# Mutating a minibinder against a RelE/ParE family toxin

The target was a type II toxin-antitoxin system RelE/ParE family toxin from a Gemmatimonadota bacterium.

Target sequence: MWKFYTILLLQVIHRLGNLFEGLSQSLQEDFLLALDRLSQGETLGMPLSKPLFNIALGLHELRFKERRSIYRVFYFIKRGDAIYLVHAAQKKTETIPDKDRRLILRRLKEI

Starting binder: DRNAEAKRAFAAKVMARLDGPEARRLARRILRSAGLSAGLEEMSLEELRRRVRPRLEAMLAKVEVPADFLLDQ

Structure prediction before any mutation:
Amino acid sequence: MWKFYTILLLQVIHRLGNLFEGLSQSLQEDFLLALDRLSQGETLGMPLSKPLFNIALGLHELRFKERRSIYRVFYFIKRGDAIYLVHAAQKKTETIPDKDRRLILRRLKEI
Amino acid sequence: DRNAEAKRAFAAKVMARLDGPEARRLARRILRSAGLSAGLEEMSLEELRRRVRPRLEAMLAKVEVPADFLLDQ
Repeated sequence: MWKFYTILLLQVIHRLGNLFEGLSQSLQEDFLLALDRLSQGETLGMPLSKPLFNIALGLHELRFKERRSIYRVFYFIKRGDAIYLVHAAQKKTETIPDKDRRLILRRLKEI
Repeated sequence: DRNAEAKRAFAAKVMARLDGPEARRLARRILRSAGLSAGLEEMSLEELRRRVRPRLEAMLAKVEVPADFLLDQ
């Protein structure tokens, strides 16, 4: 019981922090400022944020590019207040893999 | 409460990032975005960190992370 809870707790703690620490210093600043702007109710536009109407109404992706890496953080804003971070990925193409699409849709249904 | 624990861990990592020469620039950018402009250049890093923490907490209060975000690995 305790060992199982400890493992799950560490995984939850590391996910958001691991995304952040995996970014360069410049991208860390951009990520924090983007979240701050969203938290104030601001709508973000291209190239930083792209709506993903083909997956779900209200779903967006934050896009951070540095050299050859593209980092994507998928978010959804419900009722204009909460920012739901539903997935994050580093990818080499613009296409969203089917497995990521299914994961995002599953998580959105739980909101 | 997993969401609150994840947010506290994230906040701790952000605050740890605010520990160096570049940290003043980042902290001042965050506080300017929040509407604070007076005295930022004169503030010590400790004062900047003290003011950034509640701003970071307010931002994270609007962020949600799914419970299974890390379990689907």

All structures, and every verdict on whether a mutation helped, hurt or preserved binding, came from computation rather than measurement.

## 1. A9F + R55D + F69Y

According to the structural model, A9F + R55D + F69Y greatly decreased binding. The variant could not be placed reliably. In the parent sequence, R55 of helix 3 formed a salt bridge with target D36, which aspartate would probably repel. Tyrosine added a hydroxyl where loop residue F69 lay against target L85 and V86, while A9 in helix 1 had no lasting contact.

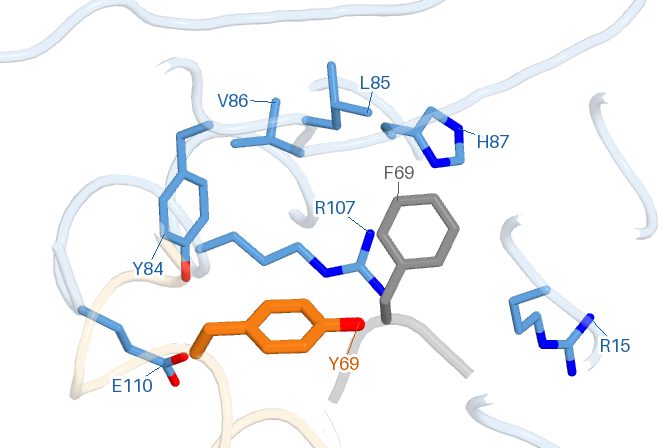
F69Y, overlaid on the parent pose near target R15, L85, V86 and H87, with the old side chain gray, the new one orange and the target blue. Throughout, dashed lines are the polar contacts of just the one model drawn; the text follows the consensus of the predictions, so the two can differ.

## 2. L26F + R29E + I30G + E64D

L26F + R29E + I30G + E64D rendered the binder far less potent in the prediction. No trustworthy complex emerged. In helix 2, R29E reversed a charge paired with target E29, L26F crowded that same glutamate's neighborhood, and glycine may have loosened the helix. E64D shortened a strand side chain resting on target Y84.

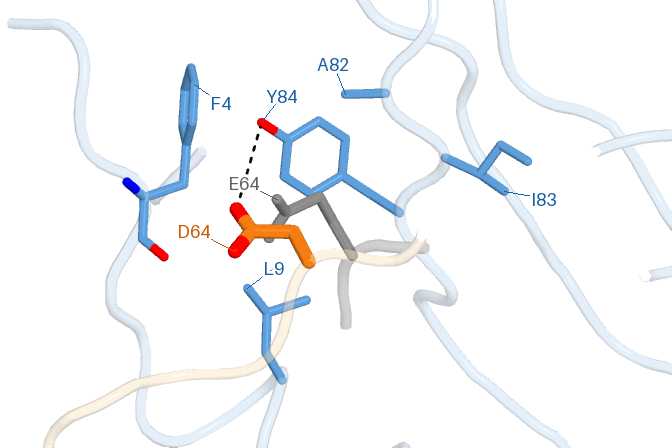
E64D with target A82, I83 and Y84.

## 3. E64D + F69I + L71M

Introduced into this binder, E64D + F69I + L71M was a predicted setback. The binding mode became uncertain. Isoleucine could hardly reproduce the flat ring that F69 laid against target L85–H87, and D64 may have reached target Y84 less well. L71, in the tail loop, had no persistent contact to lose.

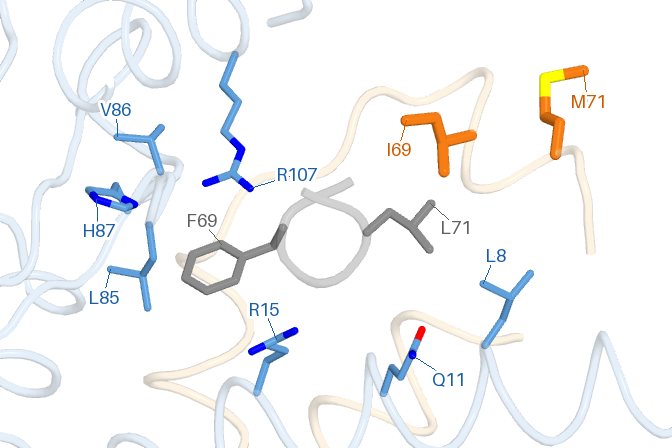
F69I + L71M, overlaid on the parent pose near target R15, L85, V86 and H87.

## 4. E22F + E64Q + F69L

With E22F + E64Q + F69L in place, the binder was predicted to outbind the parent sequence by a wide margin. Loop residue F22 still touched target Q25, Q64 kept the backbone hydrogen bonds to target I83 and L85, and L69 retained only target R107. These contacts hardly explained the gain, although shedding negative charge may have helped. This variant became the parent sequence.

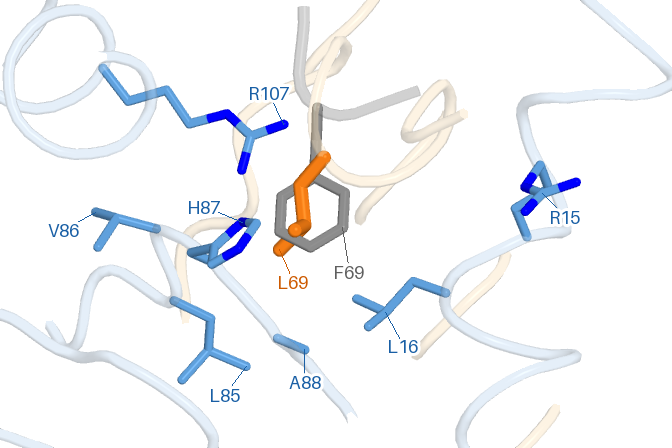
F69L with target R15, L85, H87 and R107.

## 5. K13Y + L26K + I30H

K13Y + L26K + I30H seemed to diminish the computed affinity sharply. The binder shifted. In helix 1, Y13 met target F20 but gave up lysine's salt bridge to target E21. H30 settled against target L33, while K26 lost leucine's contact with target L32, plausibly a hydrophobic cost.

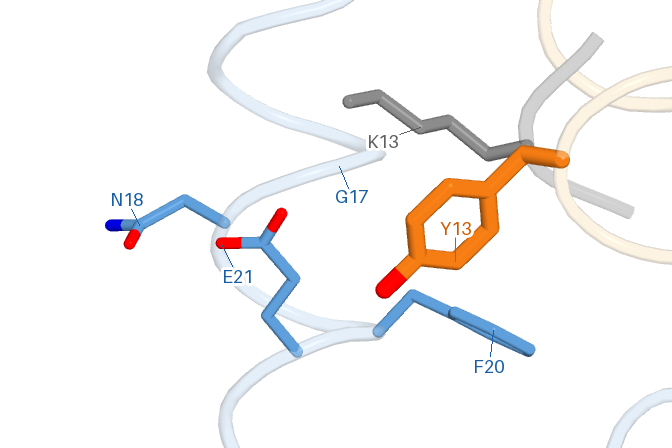
K13Y with target G17, F20 and E21.

## 6. A9Q + R29H + K62L + L69D

Predicted binding with A9Q + R29H + K62L + L69D worsened greatly. The binder adopted a different pose. H29 lost arginine's salt bridges to target E29 and D30, L62 at the end of helix 3 lost hydrogen bonds to target S39 and I83, and Q9 left target I13. New salt bridges from D69 to target R15 and R106 evidently did not compensate.

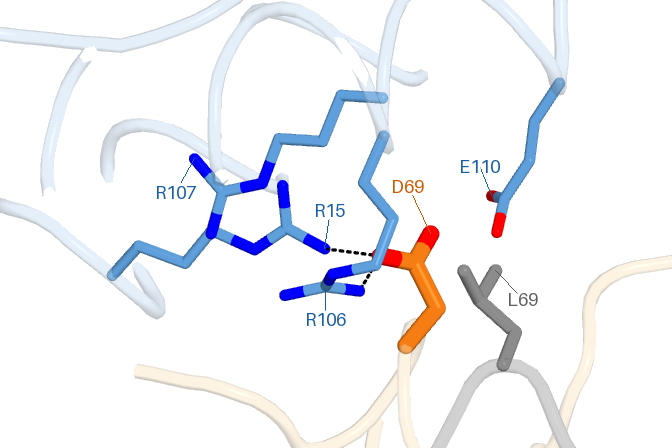
L69D with target R15, R106 and R107, the parent binder overlaid on the new pose.

## 7. F10M + M59V + L69N + L71T

According to the structural model, F10M + M59V + L69N + L71T decreased binding. F10 in helix 1 had nestled among target L16, F20, F31 and L35; in the shifted complex, methionine reached only F31, suggesting a poorly filled hydrophobic patch. Polar N69 and T71 lost their contacts, whereas V59 in helix 3 kept methionine's partners.

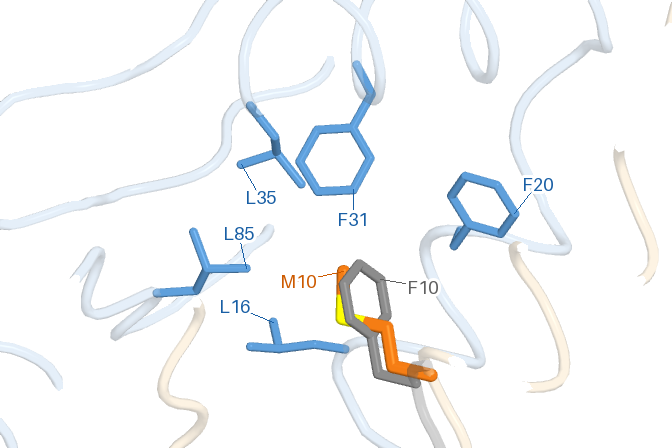
F10M with target L16, F20, F31 and L35.

## 8. R25M + L70M + L71R + Q73M

R25M + L70M + L71R + Q73M rendered the modelled binder much less potent. Its placement was unreliable. M25 could not preserve the salt bridge from helix 2 to target E29. In the tail, L70 and L71 had touched target I13 and V12, a greasy surface probably ill suited to arginine, while Q73 had only grazed target R15.

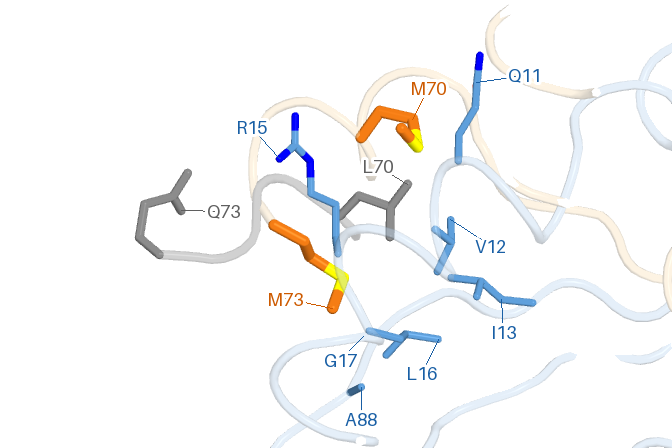
L70M + Q73M with target V12, I13, R15 and L16.

## 9. R17K + F22D + K62Y + L69I

Introduced into this binder, R17K + F22D + K62Y + L69I was a setback for predicted binding. As the pose shifted, Y62 spread across target D81–I83 but lost the hydrogen bond to the backbone of target S39. D22 sat near the like charge of target E29, and I69 traded target R107 for E110. K17 in helix 1 added a hydrogen bond to target Q25, apparently too little to offset the rest.

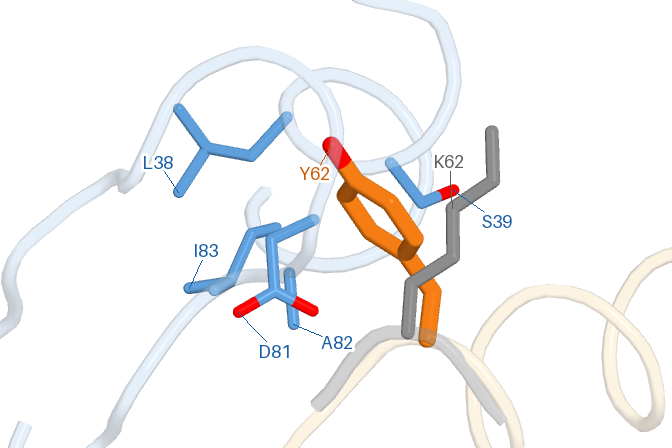
K62Y with target S39, D81, A82 and I83.

## 10. K13R + F22Q + K62V

With K13R + F22Q + K62V in place, the binder appeared to underperform the parent sequence badly in the model. No dependable pose was found. R13 preserved the charge that had faced target E21, and Q22 replaced a ring beside target Q25. V62 was perhaps more damaging, since its side chain could not donate a hydrogen bond to target S39.

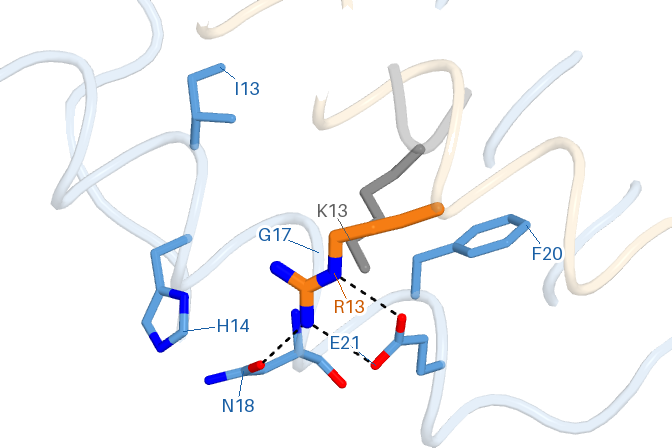
K13R with target G17, F20 and E21.

## 11. R29K + R55M + K62Y + P66Q

R29K + R55M + K62Y + P66Q seemed to diminish predicted affinity severely. K29 kept its salt bridges, and loop residue Q66 gained a backbone hydrogen bond to target L85. However, M55 lost the salt bridge to target D36, and Y62 lost the hydrogen bonds to target S39 and I83. Helix 3 had probably lost its polar anchors, and the binder shifted.

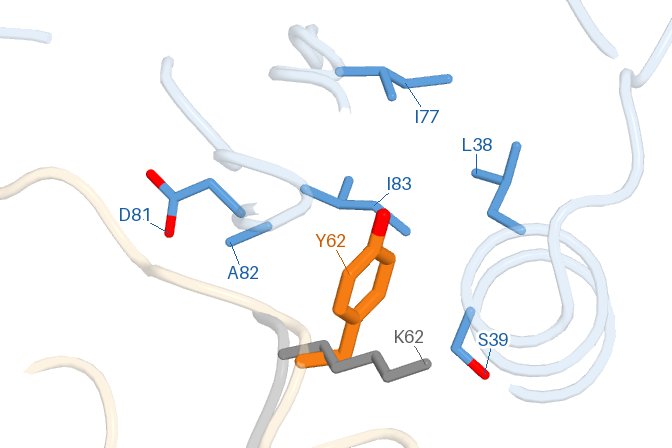
K62Y with target S39, D81 and I83.

## 12. R55N + P66S + L70T

Modelled binding with R55N + P66S + L70T worsened markedly. The complex was too uncertain to interpret. Asparagine lacked the charge and reach that R55 offered target D36, while serine and threonine brought hydroxyls to loop positions that had touched nonpolar target V86 and I13.

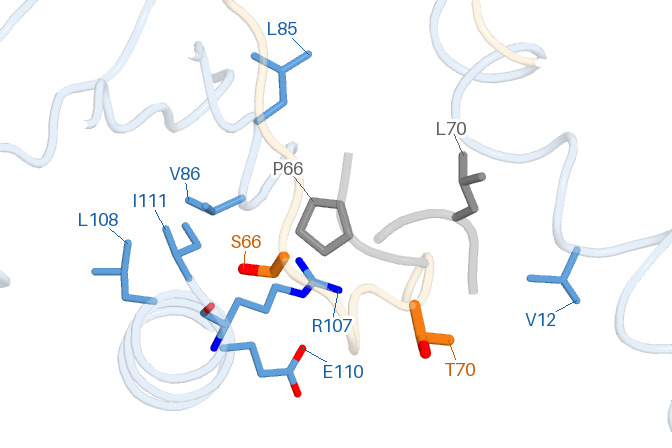
L70T + P66S, overlaid on the parent pose near target V12, L85, V86 and R107.

## 13. V14M + R55L + M59N

According to the structural model, V14M + R55L + M59N strongly decreased binding. No convincing placement resulted. The salt bridge from R55 to target D36 was again impossible. N59 put a polar amide beside target L35, and M14 lengthened a helix 1 side chain already touching target F20 and L32; any of these could have contributed.

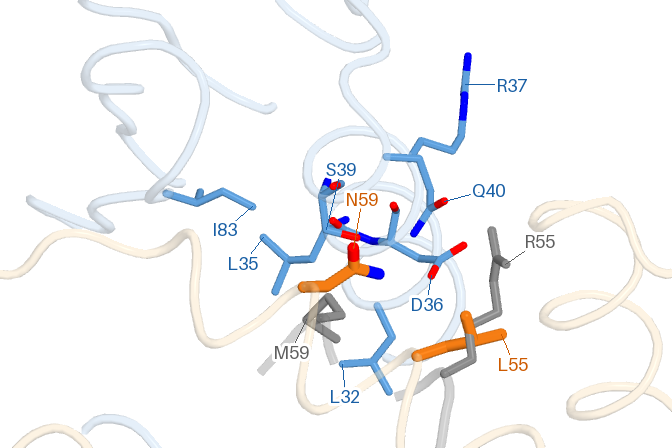
M59N + R55L, overlaid on the parent pose near target L35, D36, S39 and Q40.

## 14. R29Y + I30Y + V65M + D68R

R29Y + I30Y + V65M + D68R rendered the binder far less potent by computation. It docked differently, with Y29 hydrogen-bonded to target D36, Y30 against target T6 and L9, and strand residue M65 against target I7 and Y84. R68 in the tail paired with target E110, but the original salt bridges to target E29, D30, R106 and R107 were gone, apparently a poor exchange.

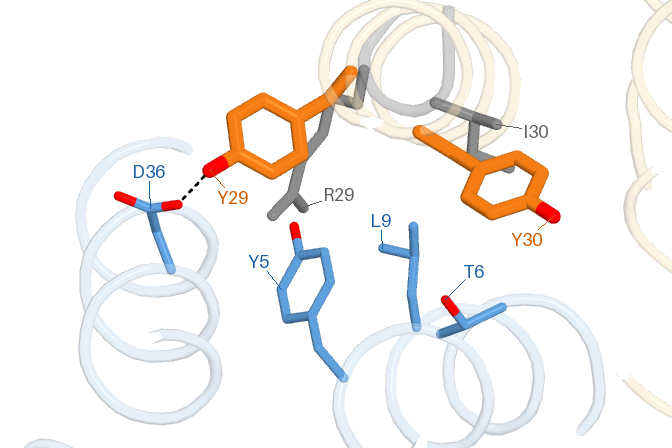
R29Y + I30Y with target T6, L9 and D36, the parent binder overlaid on the new pose.

## 15. N3H + K13W + P66L + L71A

Introduced into this binder, N3H + K13W + P66L + L71A was a predicted improvement. With a shift in pose, W13 exchanged lysine's salt bridge for contact with target L16, Q28, F31 and L32, a largely hydrophobic surface suited to a broad indole. L66 supplied the backbone NH that proline lacked, hydrogen-bonded to target L85 and lay against target V86 and R107. H3 in helix 1 hydrogen-bonded to target E110, while A71 let go of target V12. This variant became the parent sequence.

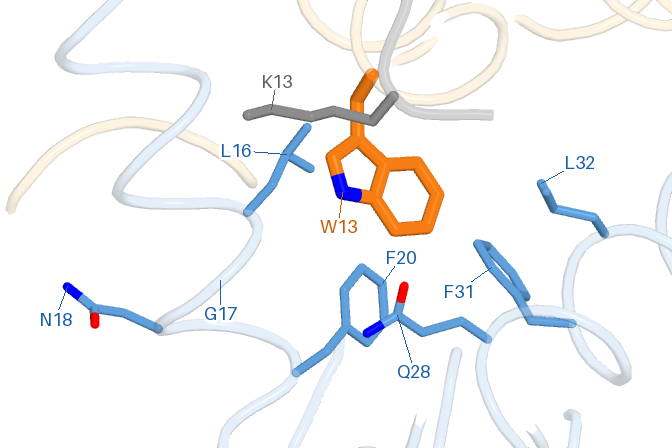
K13W with target L16, Q28, F31 and L32.

## 16. A9V + K62D + L70A

With A9V + K62D + L70A in place, the binder was expected to underperform the parent sequence. D62 kept the backbone link to target I83 but lost the hydrogen bond to target S39, whose carbonyl presumably needed a donor. In the shifted pose, V9 moved from target V12 to I13, and A70 withdrew from target V12 and L16.

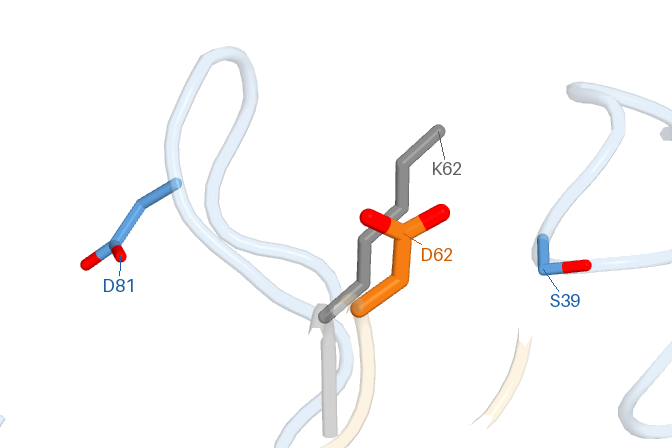
K62D with target S39 and D81.

## 17. R17Q + F22D + L36E + L70D

R17Q + F22D + L36E + L70D seemed to leave predicted affinity roughly intact. Q17 still touched target L32, and loop position 36 stayed off the interface. D22 lay near target E29, and D70 abandoned target V12 and L16, suggesting that neither F22 nor L70 was essential here. The parent sequence was retained.

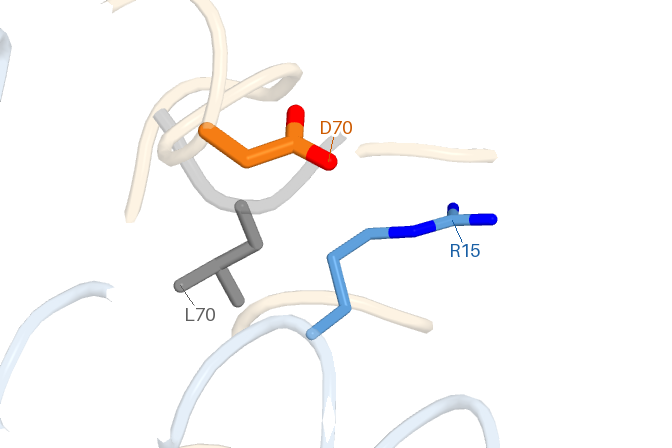
L70D with target R15, the parent binder overlaid on the new pose.

## 18. H3N + E57R + L69F + A71L

Predicted binding with H3N + E57R + L69F + A71L held about level. N3 lost the hydrogen bond to target E110, F69 added target V86 and R107 to leucine's contacts, and L71 reached target L8 and V12. R57 in helix 3 made no lasting contact. Because N3 and L71 were restored without a net penalty, W13 and L66 looked the likelier sources of the gain in round 15. The parent sequence stayed.

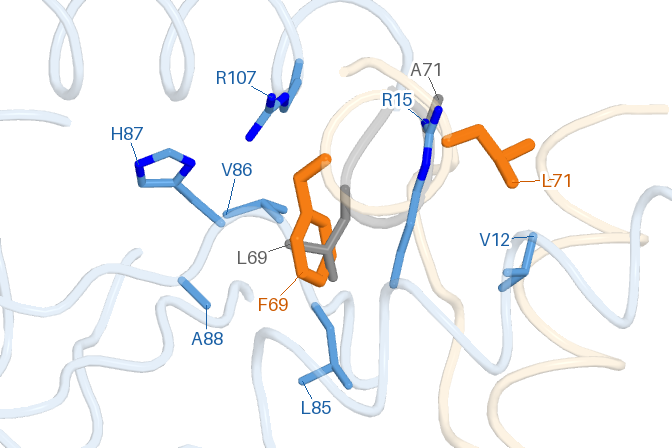
L69F + A71L with target V12, R15, V86 and R107.

## What the target wants from a binder

The best design came from round 15 and carried N3H + K13W + E22F + E64Q + P66L + F69L + L71A. Its complex was confidently modelled, and it was predicted to bind far better than the starting design.

Final binder: DRHAEAKRAFAAWVMARLDGPFARRLARRILRSAGLSAGLEEMSLEELRRRVRPRLEAMLAKVQVLADLLADQ

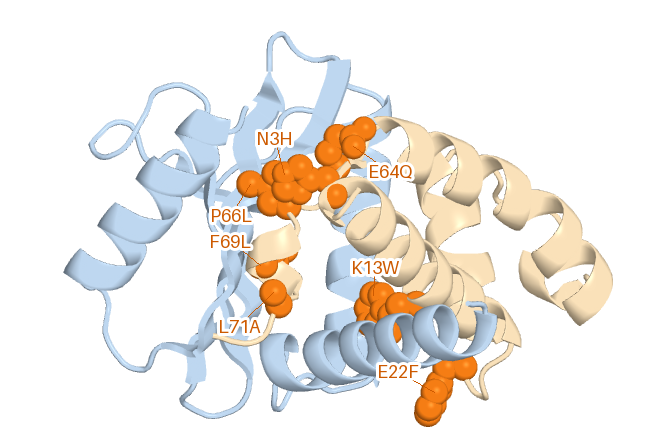
The final complex, with the target pale blue, the binder pale orange and the side chains that differ from the start as orange spheres.

Mutations always came in groups, so individual preferences remained inferences. The predictions favored large aromatics, F10 and W13, against the target's hydrophobic patch around L16, F31, L32 and L35, although a variant with tyrosine at 13 fared badly. They also favored backbone pairing of binder residues 62–66 with target I83 and L85, with glutamine at 64 and leucine at 66, followed by leucine or phenylalanine at 69.

Around this core, the predictions favored long, basic side chains: R25 and R29 facing target E29 and D30, R55 facing target D36, and K62 reaching the backbone of target S39. Every variant that replaced one of these fared worse, as did those that put a polar residue at 69. Such changes looked the ones to avoid, whereas binder positions 3, 17, 22, 36, 57, 70 and 71 tolerated substitution in the final background.